The target was an MbtH-like domain-containing protein.

Target sequence: MTSVFDRDDIQFQVVVNHEEQYSIWPEYKEIPQGWRAAGKSGLKKDCLAYIEEVWTDMRPLSLRQHMDKAAG

Starting nanobody, numbered sequentially along the chain: QWQLVESGGGLVQAGGSLRLSCTASGFSFRYTYLAWYRQTAGNEREWVAFISLKSRTRYAKSVKGRFTISRDNAKNTVYLQMNSLKPEDTAVYYCATYSVLDAPEAPIHWGQGTPVTVSS

Predicted starting complex, target first:
Amino acid sequence: MTSVFDRDDIQFQVVVNHEEQYSIWPEYKEIPQGWRAAGKSGLKKDCLAYIEEVWTDMRPLSLRQHMDKAAG
Amino acid sequence: QWQLVESGGGLVQAGGSLRLSCTASGFSFRYTYLAWYRQTAGNEREWVAFISLKSRTRYAKSVKGRFTISRDNAKNTVYLQMNSLKPEDTAVYYCATYSVLDAPEAPIHWGQGTPVTVSS
Repeated sequence: MTSVFDRDDIQFQVVVNHEEQYSIWPEYKEIPQGWRAAGKSGLKKDCLAYIEEVWTDMRPLSLRQHMDKAAG
Repeated sequence: QWQLVESGGGLVQAGGSLRLSCTASGFSFRYTYLAWYRQTAGNEREWVAFISLKSRTRYAKSVKGRFTISRDNAKNTVYLQMNSLKPEDTAVYYCATYSVLDAPEAPIHWGQGTPVTVSS
């Protein structure tokens, strides 16, 4: 079963939600509600490399903020 | 049907080693970031390690140098090799998967947890 997400030769964009979780998304598809463009587009490998650079903490943002307020 | 099956937990003496496994069926790890978390009683889940699509790894300070995360995409399995175990490593360990291809339409998957007890 091959999906568009298996293609290495089409344009994707990086999308991010309010919890600072990242995904790639086909550039031709409308971005779903709850997500926004992160400002990076390119081939799958370029978008995945960008995510690897910027997404260094997999914890959802709300959890990180809660822990910061509770922890000294 | 989708499943994450964790295994490898148990009781071990301080200084010992365990290898945890988490195997998926019904979906592929090929385009997923994989992580291990742990949770002690009365506390929130704590991130332990993650591994990217390119097998780049990150570790929490408390486990760096002792734990190694790895993946075998052909077997749809992520591992956590835990060495030099300490009583403070006692926790329920969870694997977590996050697809970066289709995250707006795909859920994050969590395992059911595998308990690890490290005795002194």

All structures and outcomes described here are computed predictions, with no binding measurements behind them.

The first step, Y98→F in the binder's CDR3, was expected to make little difference. The tyrosine had rested against target Q21, Y22 and W55 and hydrogen-bonded to the backbone of Y22. Phenylalanine kept only the W55 contact, which suggested that the hydroxyl was dispensable. The starting sequence remained the working design.

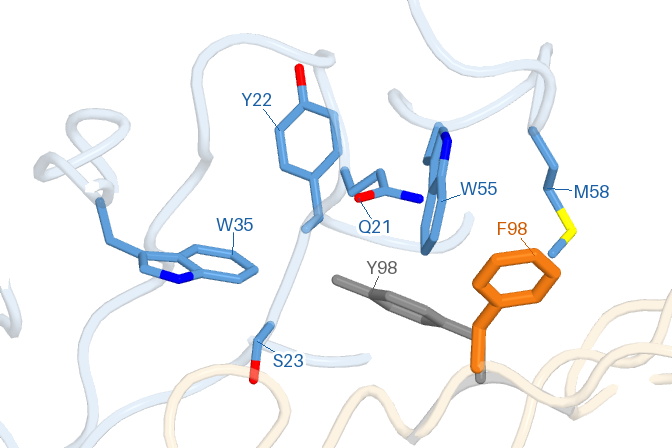
Y98→F beside target Q21, Y22 and W55, with the old side chain gray, the new one orange and target residues blue. In every panel, a dashed line is a polar contact in that particular model; the description keeps to bonds found in a majority of the models.

Y33→M, in CDR1, was predicted to be neutral and was not kept. Methionine preserved the ring's contacts with target W55 and M58 but not I51, while binder A35 lost target M58 and binder V100 lost target L48. A flexible nonpolar chain seemed an adequate substitute on this hydrophobic patch.

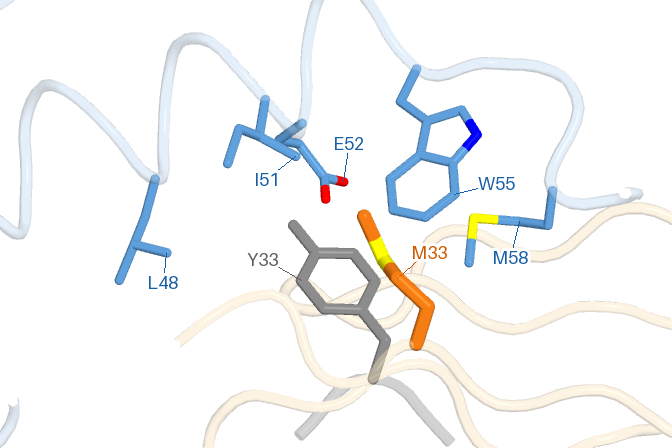
Y33→M among target I51, W55 and M58.

The CDR3 edit P104→I left expected binding about level, and the working design stayed as it was. Proline had lain against target W25, P32 and W35, and isoleucine gave up W35. Binder A103 replaced binder E105 against target W25, perhaps in compensation, and the salt bridge from binder R56 to target E52 disappeared.

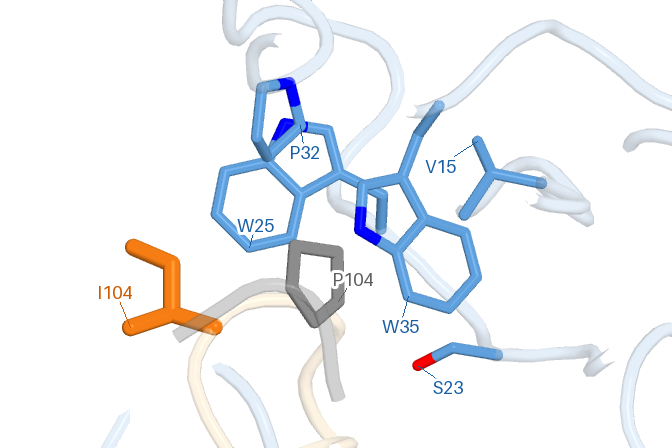
P104→I near target W25, P32 and W35.

Y33→F/Y98→D was expected to hurt. Both tyrosines had touched target W55, but the edited binder could not be placed reliably, so its contacts were unknown. Since position 98 had tolerated losing its hydroxyl, a carboxylate in place of the ring was a plausible liability, although neither edit was tested alone.

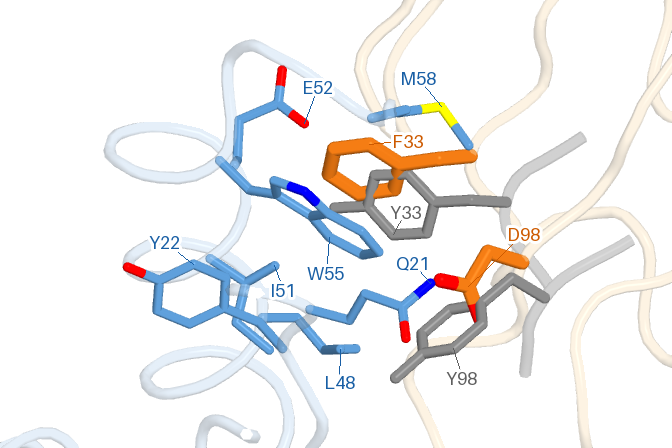
Y33→F/Y98→D with target Q21, Y22, I51, W55 and M58.

Y33→M/P104→R was expected to help, and it became the working design. Methionine again met target W55 and M58, while arginine retained only target W25 from the proline's partners. The binder's framework joined in, with Y37 against target L63 and W47 against target M67, and the backbone of binder D102 hydrogen-bonded to target S23. Binder R56, V100 and L101 lost packing against target E52, L48 and I24, respectively. Because Y33→M alone had been neutral, the gain probably came from the arginine or from the combination.

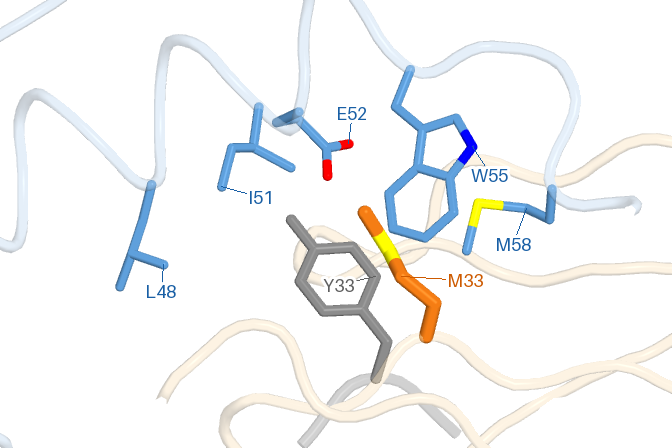
Y33→M shown with target I51, E52, W55 and M58.

The next step, L34→V/Y98→G, was predicted to hurt. Binder Y98 had leaned on target Q21 and W55, whereas glycine merely grazed target M58. The valine also brushed M58, from a position that had lacked a stable contact. Binder Y37 and W47 lost their hold on target L63, R59 and M67, though binder M33, L53 and R56 gained contacts. The space left by the ring was a likely cost, but the valine could have contributed.

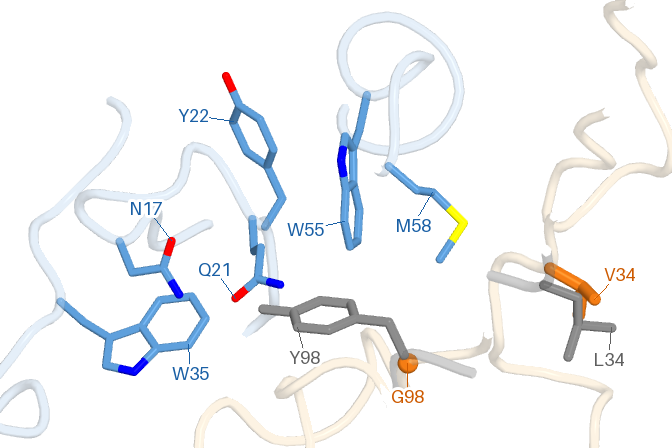
L34→V/Y98→G near target Q21, W55 and M58.

S52→K/R58→L/A103→F was expected to hurt badly. Binder S52 had hydrogen-bonded to target E52, and binder R58 to the backbone of target T56. Binder A103 had nestled against target W25 and W35, its backbone bonded to target S23. No dependable model of the new complex emerged, so lost polar contacts and crowding at the tryptophans remained conjectures.

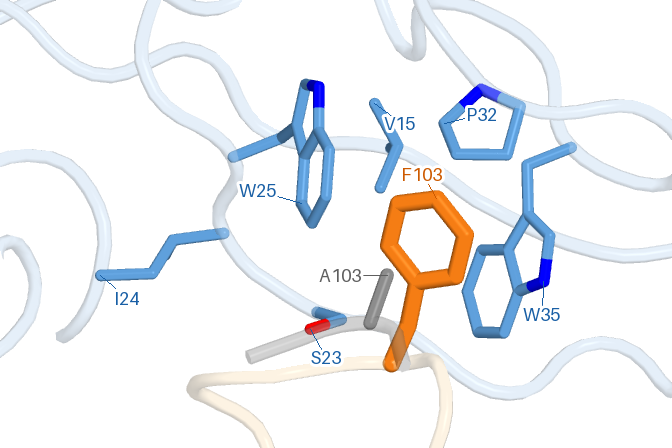
A103→F beside target S23, W25 and W35.

With M33→Y/R104→E, the expectation was that the edits would hurt. Tyrosine touched target I51 and W55 and hydrogen-bonded to target E52, but lacked the methionine's contact with target M58. Glutamate kept target W25 and added P32, while binder W47 parted from target M67. These exchanges did not clearly explain the decline. As tyrosine and methionine had earlier been interchangeable, suspicion fell on the charge reversal at 104.

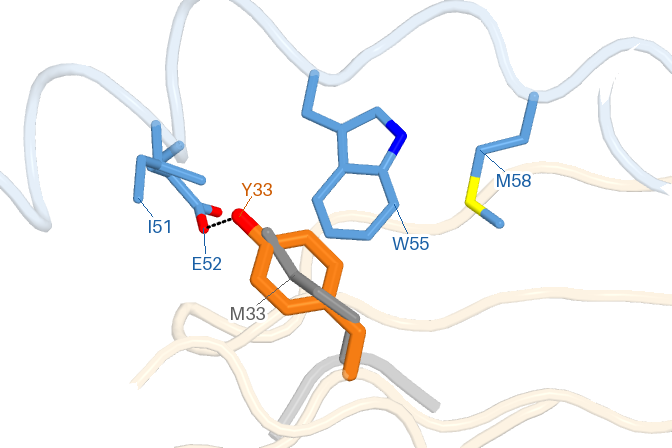
M33→Y among target I51, E52, W55 and M58.

M33→D/F50→W/R104→M was predicted to hurt severely. Binder M33 had covered target W55 and M58, binder F50 had met target T56 and M58, and binder R104 had lain on target W25. The variant's placement was too uncertain to show what replaced these contacts. Aspartate would be costly to strip of water on a nonpolar patch, and tryptophan might not have fitted, but no single edit could be blamed.

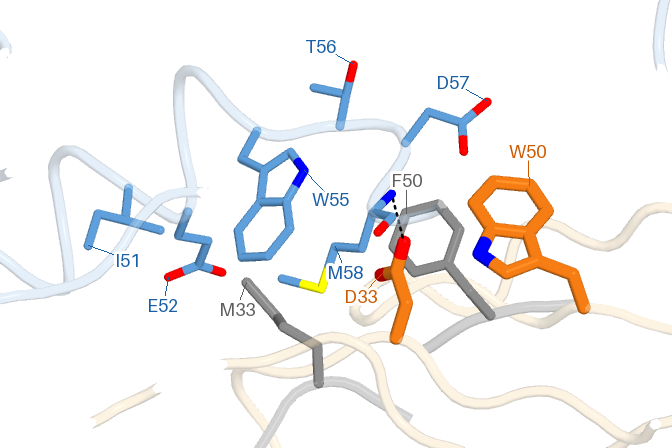
M33→D/F50→W with target W55, T56, D57 and M58.

F50→E/Y98→F/L101→I was expected to help and was carried forward. Glutamate gave up the ring's contact with target T56, stayed against target M58 and added a hydrogen bond to its backbone, despite the nearby negative charge of target D57. Binder F98 preserved contact with target Q21 and W55, and binder I101 reached target I24 as well as F5. Binder R58 settled against target D57, while binder W47 lost target M67. The new hydrogen bond and packing may have outweighed the repulsion, though the credit belonged to the set.

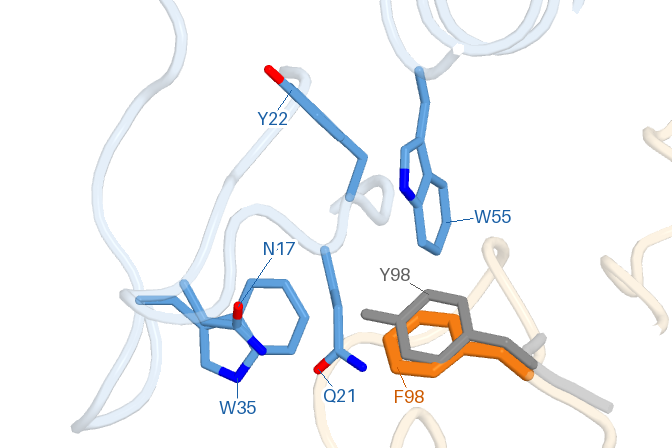
Y98→F near target Q21, W35 and W55.

The step R58→K/I101→L was expected to hurt. Binder R58 had packed and formed a salt bridge with target D57, while lying near the like-charged target R59. Lysine kept the bridge and bonded to the backbone of target T56, but the packing on D57 passed to binder E50. Leucine held target I24 and lost F5. Either the broad guanidinium group or the F5 contact could have been missed.

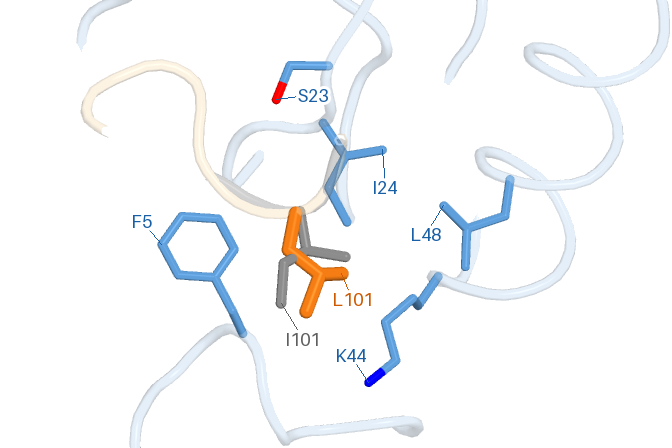
I101→L beside target F5 and I24.

E50→I/S52→R, both in CDR2, was predicted to hurt greatly. Isoleucine still touched target M58 but could not reproduce the glutamate's hydrogen bond, and arginine replaced the serine's hydrogen bond to target E52 with a salt bridge. The binder shifted, gaining contacts with target K44 and L48 while losing its framework contacts with target L63 and R59 and the backbone bond from binder L53 to target E52. An attractive charge pair apparently could not make up for the disturbed fit.

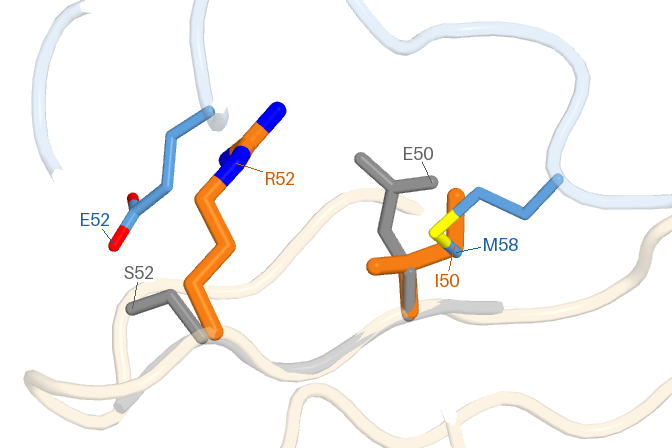
E50→I/S52→R with target E52 and M58, the old binder superimposed on the new pose.

M33→G/R56→G/R58→G was expected to hurt a great deal. Binder position 33 went from packing against target W55 and M58 to scarcely reaching M58, and the arginines' salt bridges to target E52 and D57 vanished. Nonpolar cover and charge pairing were thus removed together, and the glycines may also have loosened the backbone.

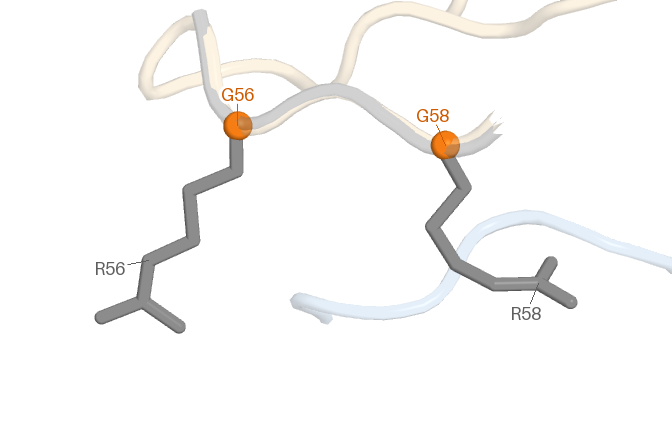
R56→G/R58→G, with the old binder superimposed on the new pose and no target residue near enough to draw.

I101→L/P107→R was expected to help, and both edits entered the working design. Leucine again kept target I24 and lost F5, while neither proline nor arginine at 107 made a lasting target contact. The backbone of binder A103 gained a hydrogen bond to target W35, so a subtle adjustment of CDR3 may have been responsible. The result also made the lysine the likelier culprit in R58→K/I101→L.

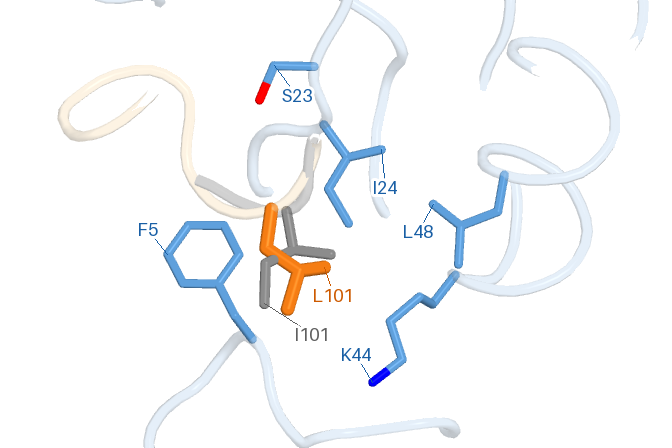
I101→L with target F5, S23 and I24.

The pair S52→K/I108→S was predicted to hurt. Lysine abandoned the serine's partner, target E52, to touch target T56 and bond to its backbone, and binder R56 lost its own salt bridge and hydrogen bond to E52. Binder I108 had rested on target P60, whereas serine only skimmed target Q21. Elsewhere, binder A35 gained target M58 and binder L101 traded target I24 for F5. Both the disrupted polar network and the lost nonpolar contact were plausible causes.

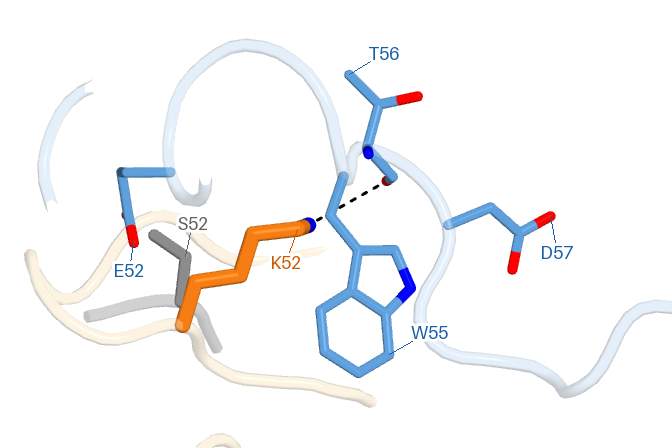
S52→K near target E52 and T56.

A106→S, made alone, was expected to help and was adopted. Serine preserved the alanine's contact with target W35 and added a hydrogen bond to target S23, with no other contacts changing. The hydroxyl appeared to supply a polar partner while being small enough to leave the packing intact.

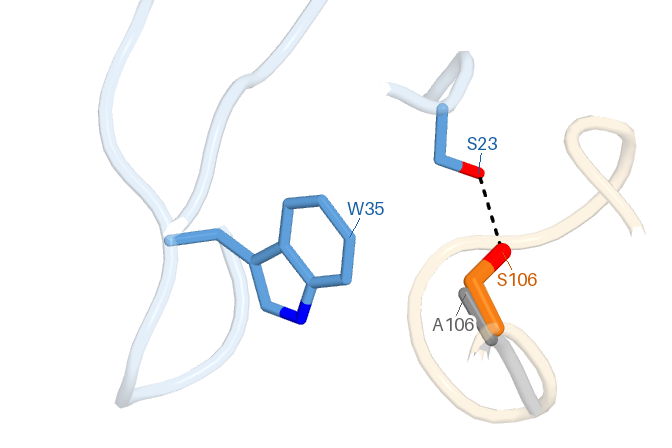
A106→S beside target S23 and W35.

L34→F/L53→I was expected to hurt. Binder position 34 stayed at the fringe of target M58 with either side chain. Binder L53 had lain against target L48 and hydrogen-bonded through its backbone to target E52, but isoleucine retained only a glancing contact with E52. Binder A35 gained target M58. Branching close to the backbone may have suited position 53 poorly, though the larger ring at 34 could also have disturbed the binder's interior.

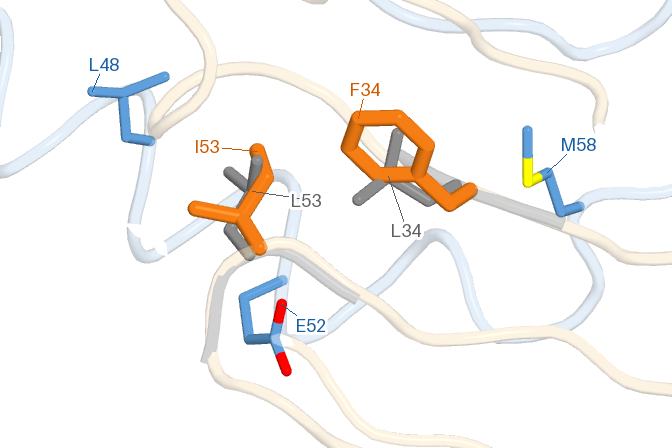
L34→F/L53→I with target L48, E52 and M58.

The best design was the working design reached with A106→S. It carried Y33→M/F50→E/Y98→F/P104→R/A106→S/P107→R and was predicted to bind far better than the start, with a confidently modelled interface.

Final sequence: QWQLVESGGGLVQAGGSLRLSCTASGFSFRYTMLAWYRQTAGNEREWVAEISLKSRTRYAKSVKGRFTISRDNAKNTVYLQMNSLKPEDTAVYYCATFSVLDARESRIHWGQGTPVTVSS

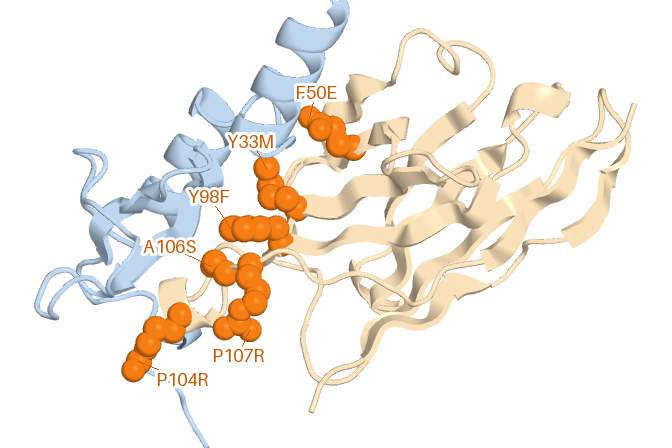
The final complex, with the target pale blue, the binder pale orange and side chains that differ from the start as orange spheres.

The predictions favored a binder that covered target W55 and M58 with nonpolar side chains: methionine or tyrosine at binder position 33, and an aromatic ring at 98. Combinations placing glycine or aspartate at either position fared worse. Along the target strand containing S23 and I24, the preferred CDR3 made backbone hydrogen bonds through V100 and A103, laid L101 against target F5, and kept small residues at 103 and 106 beside target W35. Serine at 106 was the only gain isolated to one edit. Arginines at 104 and 107 and glutamate at 50 were favored within combinations, the glutamate bonding to the backbone of target M58.

Around target E52 and D57, the models preferred a small hydrogen-bonding serine at binder position 52 and salt-bridging arginines at 56 and 58. Nonpolar contacts completed the rim, with binder L53 on target L48, binder I108 on target P60 and binder Y37 on target L63. Every combination with lysine or arginine at 52 fared worse despite the neighboring acid. The predictions therefore favored keeping that position small, and avoiding added charge or bulk where it would displace existing hydrogen bonds and packing.